# Side-chain replacements in a minibinder against a STAS/SEC14 domain-containing protein

The target was a STAS/SEC14 domain-containing protein from Hymenobacteraceae.

Target sequence: MRTELINAFGNVYLTITLDQENRWIHAQWQGYSTEDSIKTGIEAYTQLLEQGDFHSILVDTRLIIGSWNHSLDWILEEWAPQAARAGLQYYAMVVQPETFAEASADAFYEQVRYFKAKVFDDIEAAENWLMRRSNWLQSRSFKFA

Starting minibinder: DETITRITLPDADSPAIRRLLEEFRSKFPSIRRISDGDGDDGDRLTVDFPSENREAFLRVLGEARAASRQ

Here is the predicted structure of the unmutated complex.
């Protein structure tokens, strides 16, 4: 299932995909953001996370234009505890280095509580980090190595 | 000036999805169906609607999917 949020200008600003094989939500942001677009998008994928019994989310911010600092207080203080109660355990964020959006992500990472979060500049590294949380038994020759 | 939510569903022909569409169509005539069965895994349903209806649509869809898993 794919959910696309489209702004008043006809542009997609968030694409949410349910990855049933890997058991995570994939959320890709693009373009400019407002307090309203951030809140609306996060509420959409939080509802999907809760209804689908997902515990992991992959948030791709590489295509965000500009800072999203305007939403940090709401994300950290209002949303994060709600997300944990909805079942969120692992949050991987992918950033584009040397952007205003990366600076917002660094501020988020320094302050986030209630769930495990990590920031990556490579989507495959983020996916591997999430996979280790769901596939820990695959190398069960009675050793972790 | 109205924001739009677009949802693409993998199980367009299931009884749960048909019930969902009937419920929404009677209340929300702006729903548009797009079929994507050309050379692929069968029909997918894409619906567009005003974003004010997203929360209600997802709630009904979630309930329908939970009922079909029993």

Every structure and binding outcome described here was computed, not measured in an experiment.

## The binder's first strand and second helix

The first candidate carried R6P/T8N in the binder's first strand, where Arg6 and Thr8 made backbone hydrogen bonds with target Glu4 and Arg2, respectively. Edited this way, the binder was predicted to bind much less strongly than the starting design. No reliable binding pose emerged. Proline lacks an amide hydrogen and asparagine is a poor strand former, so either could have disrupted the pairing of binder and target strands.

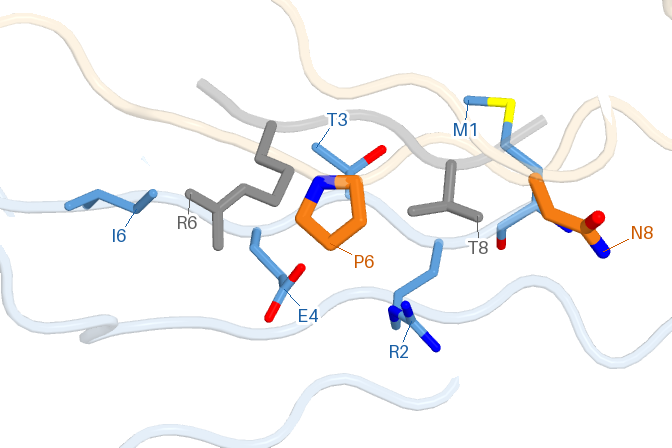
R6P/T8N overlaid on the earlier pose beside target Arg2, Glu4 and Ile6, with old side chains gray, new ones orange and target residues blue. The close-ups each come from a single predicted structure, whose polar contacts are dashed; the text goes by what most predictions agree on, which may be fewer bonds.

I7T/E55M replaced binder Ile7, which rested against target Met1 and Thr3, and Glu55 of the second helix, which shared a backbone-mediated hydrogen bond with target Gln47. This candidate was expected to stick less well than the working design, still the starting sequence. Its placement was uncertain. Threonine keeps isoleucine's branching but offers less nonpolar surface, which may have weakened packing on the target's methionine.

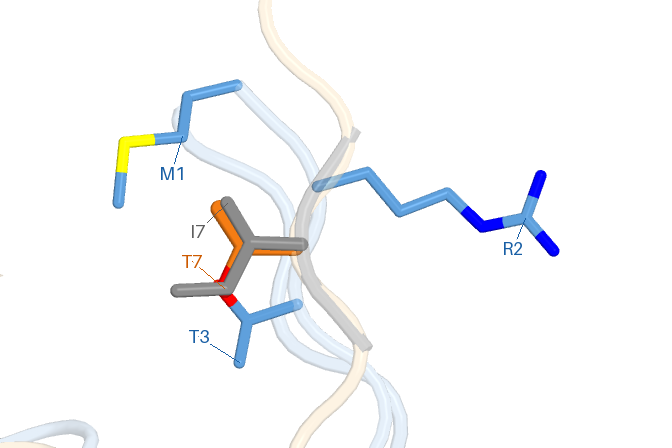
I7T with target Met1, Arg2 and Thr3.

E55D/L58Y changed binder Glu55, the partner of target Gln47, and Leu58, which packed against target Gln47 and Leu48 and had a backbone-mediated bond to Gln51. The replacements left a weaker predicted binder. Asp55 bonded to target Gln47, while Tyr58 kept the packing and reached target Thr3 with a hydrogen bond. However, binder Thr3, Thr5 and Pro10 lost contacts, suggesting that the larger ring may have unsettled the neighboring strand.

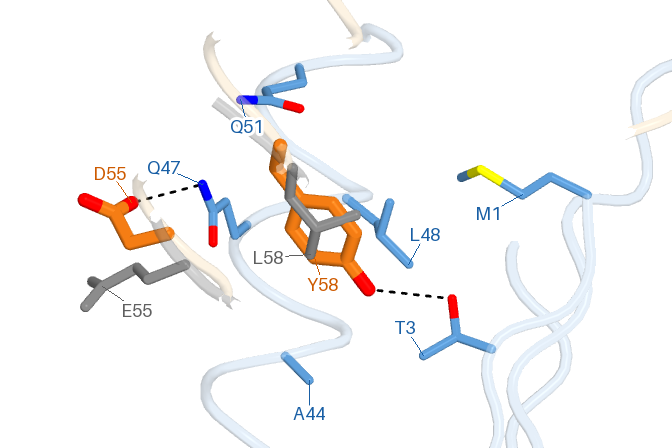
E55D/L58Y among target Thr3, Gln47, Leu48 and Gln51.

T3Y/T8Q altered binder Thr3, a loop residue touching target Asn7, and Thr8, paired with target Arg2. In predicted binding, this was a step backward from the working design. The binder adopted another pose, with Tyr3 against target Arg2 and Glu4, and Gln8 hydrogen-bonded to target Thr40. These contacts apparently did not make up for the original strand pairing.

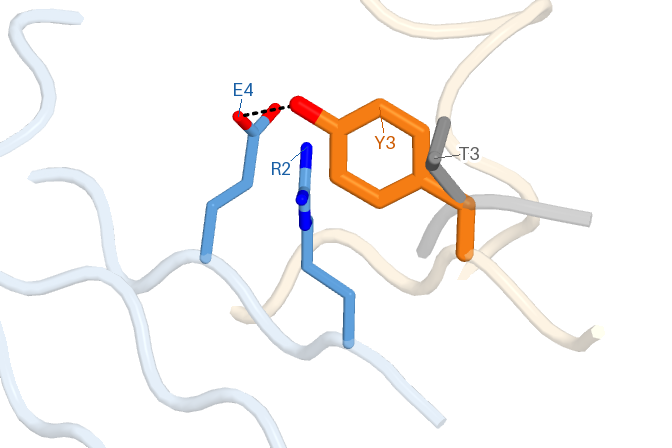
T3Y near target Arg2 and Glu4, with the earlier binder superimposed on the new pose.

R6A/R59H removed binder Arg6, whose side chain lay against target Glu4 and Ile6, and Arg59, which only grazed target Gln47 and Gln51. So edited, the binder was predicted to bind less strongly. The pose changed again: Ala6 made backbone bonds with both Glu4 and Ile6 of the target, and His59 found no lasting partner. The long arginine at position 6 may have helped hold the strands in register.

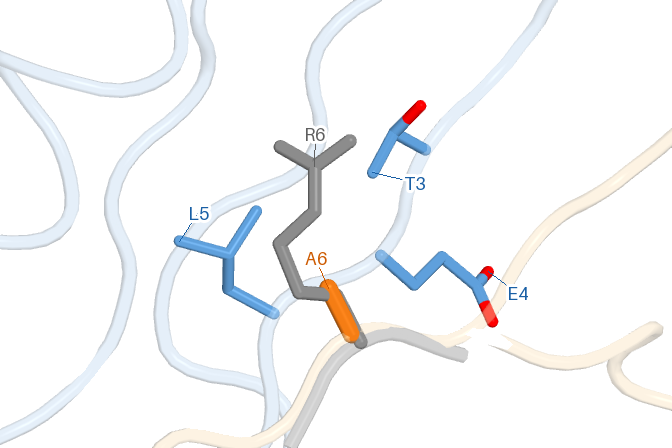
R6A beside target Thr3, Glu4 and Leu5, with the earlier binder superimposed on the new pose.

P10H/E55M replaced binder Pro10, which lay on target Met1, and Glu55, bonded to target Gln47. The candidate was computed to stick less well than the working design. Met55 kept the bond and added packing on Gln47, but His10 scarcely reached target Met1. Binder Leu61 also lost that methionine, and binder Thr3 lost target Asn7. Poorer cover around Met1 was a plausible cause.

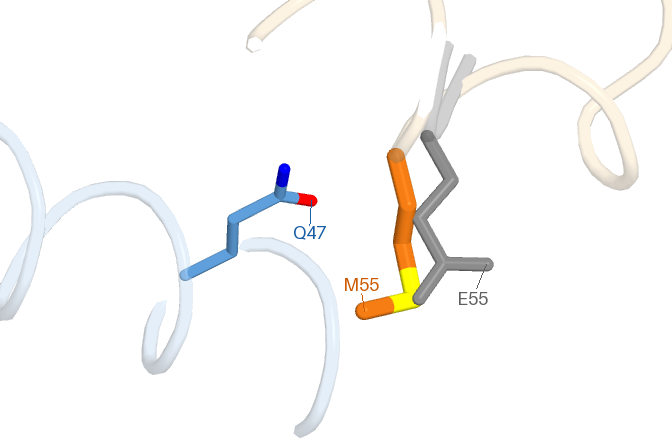
E55M next to target Gln47.

L9I/L58K changed binder Leu9, which touched target Met1, and Leu58, which sat on target Gln47 and Leu48. The pair left a far weaker predicted binder, with no dependable pose. A charged lysine would be costly to bury against the target's leucine, although the altered shape at position 9 could also have contributed.

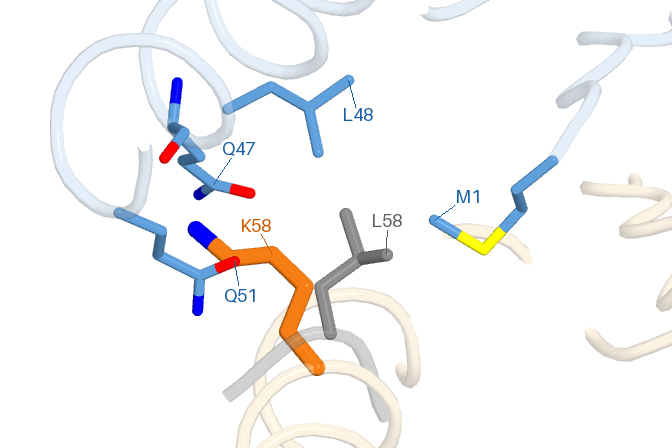
L58K with target Met1, Gln47, Leu48 and Gln51.

## Around target Leu5, Ala44 and Gln47

T3I/T5K replaced binder Thr3 and Thr5, which contacted target Asn7 and Leu5, respectively. For predicted binding, this was a large step backward, and the binder could not be placed with confidence. Lysine at position 5 probably suited the nonpolar leucine poorly, but its effect was not separated from that of T3I.

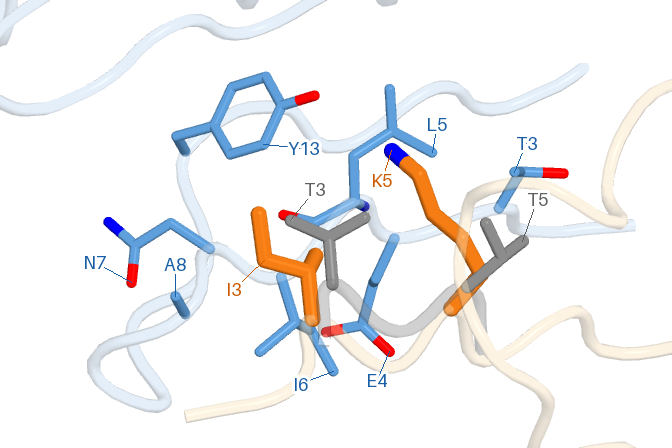
T3I/T5K overlaid on the earlier pose near target Leu5, Asn7 and Tyr13.

E2G/R54A trimmed binder Glu2, which brushed target Ala8, and Arg54, which packed on target Ala44. With these edits, the binder was expected to bind about as strongly, and the working design was retained. Gly2 still brushed target Ala8, Ala54 only skimmed target Gln47, and binder Thr5 and Arg6 each lost a packing contact. Neither long side chain appeared essential.

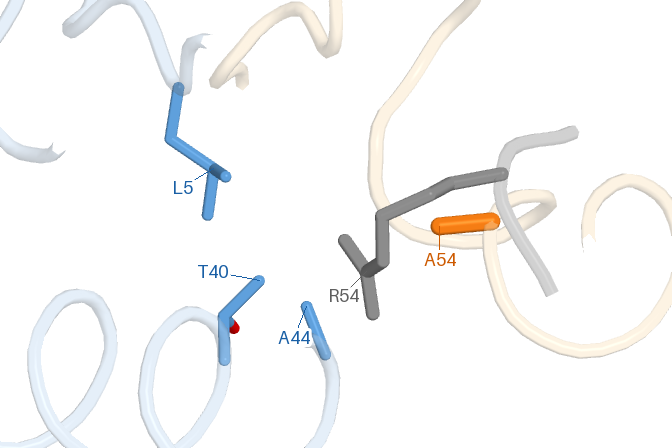
R54A with target Leu5, Thr40 and Ala44.

T5I/T46I changed binder Thr5, which lay against target Leu5, and Thr46, a third-strand residue without steady target contact. The candidate was predicted to stick far better than the working design and took its place.

Ile5 packed on target Leu5, while Ile46 remained off the interface. The binder's amino terminus gained contacts: Asp1 hydrogen-bonded to target Thr40, Glu2 packed on target Ala8, and Thr3 moved from target Asn7 to Leu5. Binder Ile4 and Arg6 each gave up some packing. Isoleucine keeps threonine's strand-favoring branch but exchanges the hydroxyl for hydrocarbon, a likely better match for leucine. Ile46 may instead, or also, have stabilized the binder's own sheet.

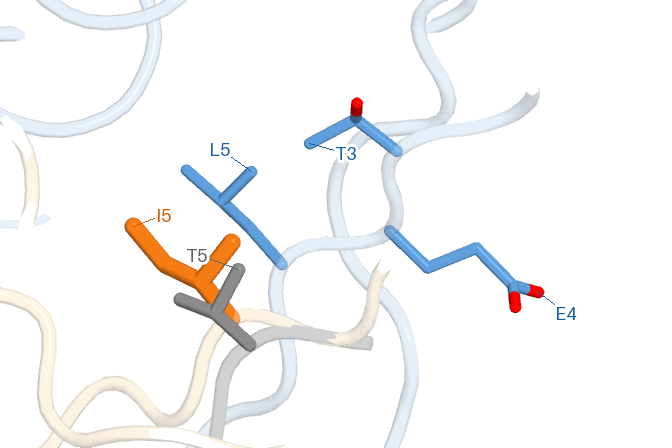
T5I beside target Thr3, Glu4 and Leu5.

R33Y/G62A altered binder Arg33 in the second strand and Gly62 in the second helix, neither in steady contact with the target. The replacements left a predicted binder about as good as the working design and were not kept. Ala62 packed on target Gln51, binder Ile7 touched target Thr3, and Tyr33 stayed clear. The added contacts were presumably too minor to matter.

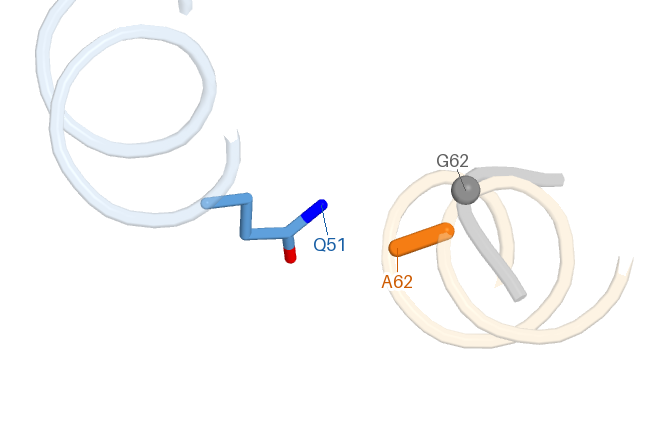
G62A next to target Gln51.

D41E/R54L replaced binder Asp41, a loop residue with no consistent target contact, and Arg54. In the working design, that arginine packed on target Glu43 and Ala44, formed a salt bridge with Glu43 and hydrogen-bonded to Gln47. Predicted binding showed neither a clear gain nor a loss. Leu54 packed on target Ala44 and Gln47, and Glu41 found no partner. Nonpolar packing may have offset the lost polar bonds, which often contribute little when exposed to water.

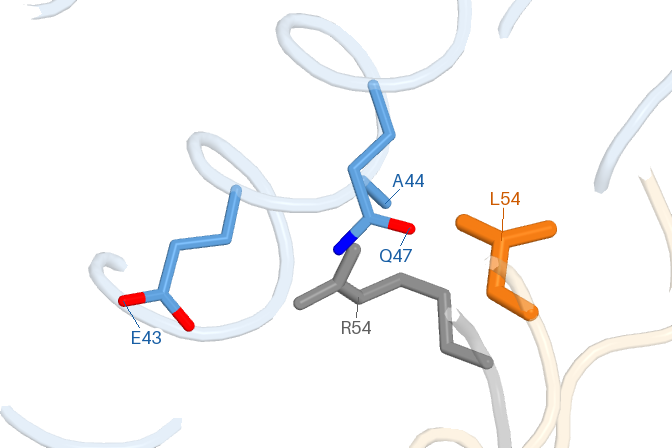
R54L with target Glu43, Ala44 and Gln47.

E52R/R54L combined the same removal of binder Arg54 with a charge reversal at Glu52, which had no steady target contact. The edited binder was again predicted to bind about as strongly, so the working design stood. Leu54 packed as before and Arg52 stayed off the target. Binder Ile7 and Leu58 gained contacts while Asp1 and Glu2 lost theirs. The salt bridge to target Glu43 again seemed dispensable.

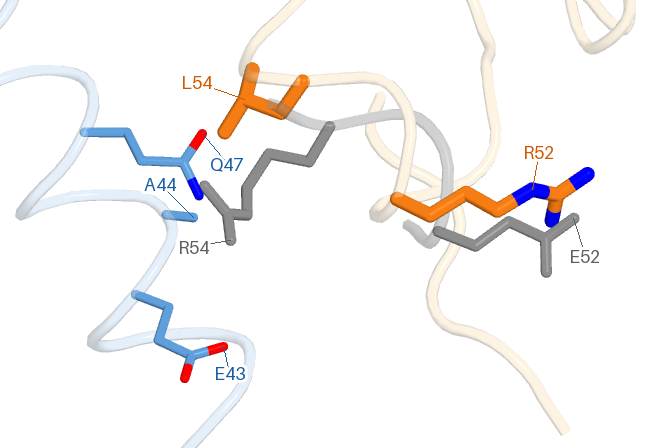
E52R/R54L shown with target Glu43, Ala44 and Gln47.

## Along the target's amino-terminal strand

I4L/R65K changed binder Ile4, backbone-paired with target Ile6, and Arg65, which packed on target Met1. The candidate was expected to stick far less well than the working design. Leu4 kept the pairing and added packing on target Ile6, whereas Lys65 hardly reached Met1. Lost cover of the methionine or leucine's lower strand preference may have mattered, but the contacts did not explain so large a drop.

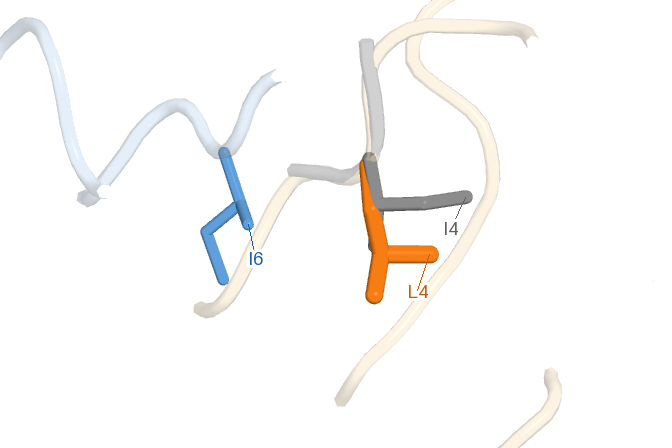
I4L beside target Ile6.

L9I/S51K replaced binder Leu9, on target Met1, and Ser51, at the fringe of target Thr40. This left a weaker predicted binder. Lys51 hydrogen-bonded to Thr40, but Ile9 had no stable target contact, and binder Glu2, Ile5 and Arg54 lost packing. Isoleucine branches nearer the backbone than leucine and may have been unable to reach the methionine.

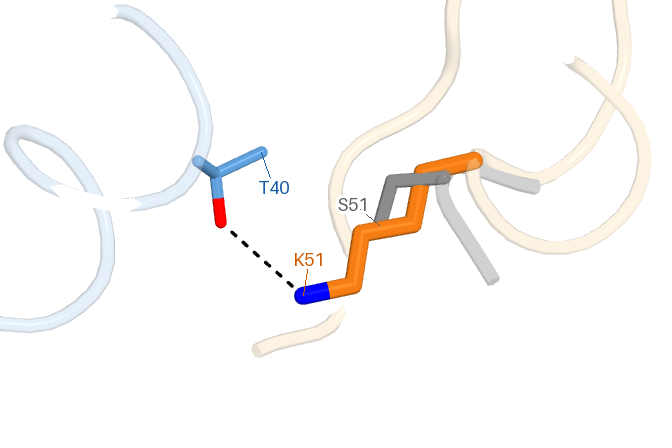
S51K next to target Thr40.

E2L/R6F altered binder Glu2, packed on target Ala8, and Arg6, which paired with target Glu4 and lay against Ile6. In predicted binding, it was a major step backward, with no well-defined pose. Phenylalanine can make the same backbone bonds, but a rigid, uncharged ring may have been a poor neighbor for the target's glutamate. A role for E2L could not be excluded.

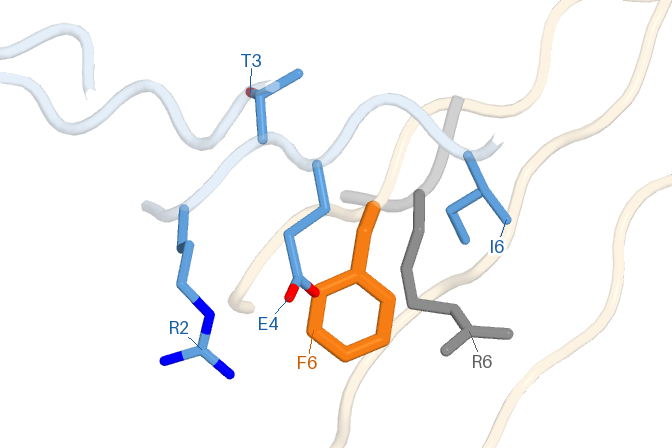
R6F overlaid on the earlier pose beside target Arg2, Glu4 and Ile6.

T8V/D48E changed binder Thr8, which paired with and packed on target Arg2, and Asp48, a third-strand residue without steady target contact. With these edits, the binder was predicted to bind more strongly, and it became the working design.

Val8 kept both interactions with target Arg2, and Glu48 stayed off the interface. Salt bridges appeared between binder Arg6 and target Glu4 and between binder Asp41 and target Arg2, while binder Arg44 no longer sat near that like-charged arginine. Valine has threonine's shape, and glutamate suits strands better than aspartate does, so either replacement could have steadied the sheet and its charge pairs.

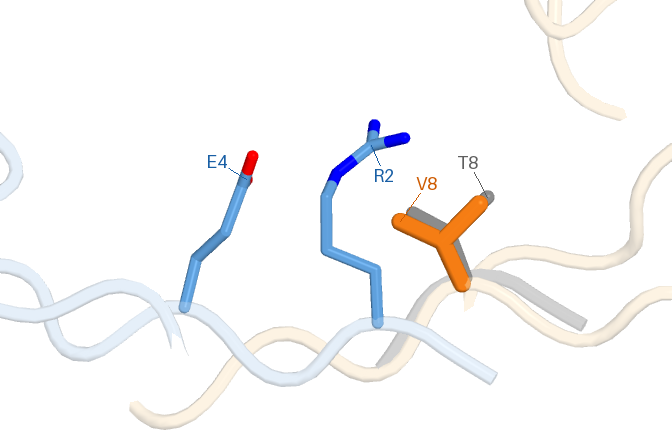
T8V with target Arg2 and Glu4.

I7Q/S35E replaced binder Ile7, packed on target Met1, and Ser35, a second-strand residue with no steady target partner. The candidate was computed to stick far less well than the working design. Gln7 touched target Met1 and hydrogen-bonded to target Thr3 and the Arg2 backbone, while Glu35 made no lasting contact. Binder Arg54 and Glu55 lost their links to target Glu43 and Gln47, respectively. A polar group at position 7 may have disturbed the seating of the binder's helix.

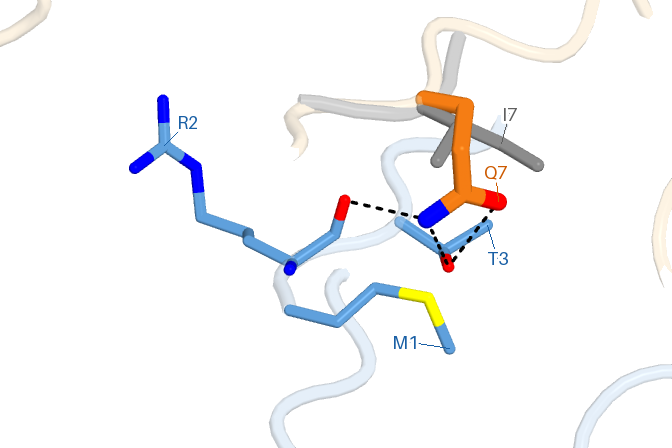
I7Q beside target Met1, Arg2 and Thr3.

I7Q/R54L again removed binder Ile7 from target Met1, this time along with Arg54, the partner of target Glu43, Ala44 and Gln47. The pair left a weaker predicted binder. Gln7 again touched target Met1 and bonded to target Thr3, Leu54 packed on target Ala44 and Gln47, and binder Arg59 lost its bond to target Gln51. Because R54L had been tolerated in earlier candidates, I7Q was the likelier cause, though it was never tested alone.

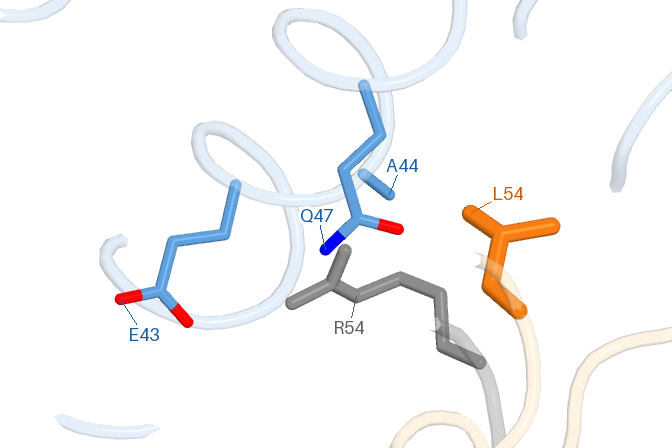
R54L alongside target Glu43, Ala44 and Gln47.

## What the predictions favored at this interface

The best design carried T5I/T8V/T46I/D48E. It had a confidently modelled interface and was predicted to bind far better than the starting design.

Final sequence: DETIIRIVLPDADSPAIRRLLEEFRSKFPSIRRISDGDGDDGDRLIVEFPSENREAFLRVLGEARAASRQ

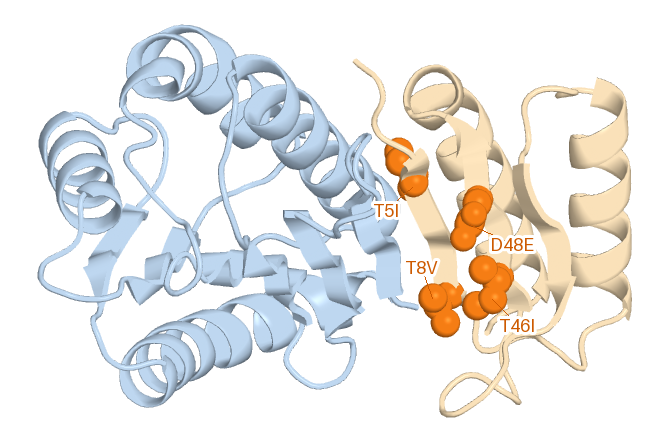
The final complex, with the target pale blue, the binder pale orange and side chains that differ from the start as orange spheres.

The predictions favored a binder strand paired with the target's amino-terminal strand, with binder positions 4, 6 and 8 making backbone bonds to target Ile6, Glu4 and Arg2. Isoleucine at 4, arginine at 6 and valine at 8 were the preferred set, the arginine complementing target Glu4. The intervening positions favored nonpolar side chains: Ile5 against target Leu5, and Ile7 and Leu9 against target Met1. In the binder's second helix, Leu58 on target Gln47 and Leu48 and Arg65 on target Met1 appeared worth keeping, whereas position 54 accepted arginine, leucine or alanine. Binder Ile46 and Glu48 accompanied the gains without steady target contact.

Since replacements came in pairs, these individual preferences remained inferences. The predictions argued against proline in the paired strand, loss of binder Arg6, polar residues at position 7, lysine at 5 or 58, and tyrosine at 58. They also gave no reason to add hydrogen bonds at the cost of nonpolar packing around target Met1 and Leu5.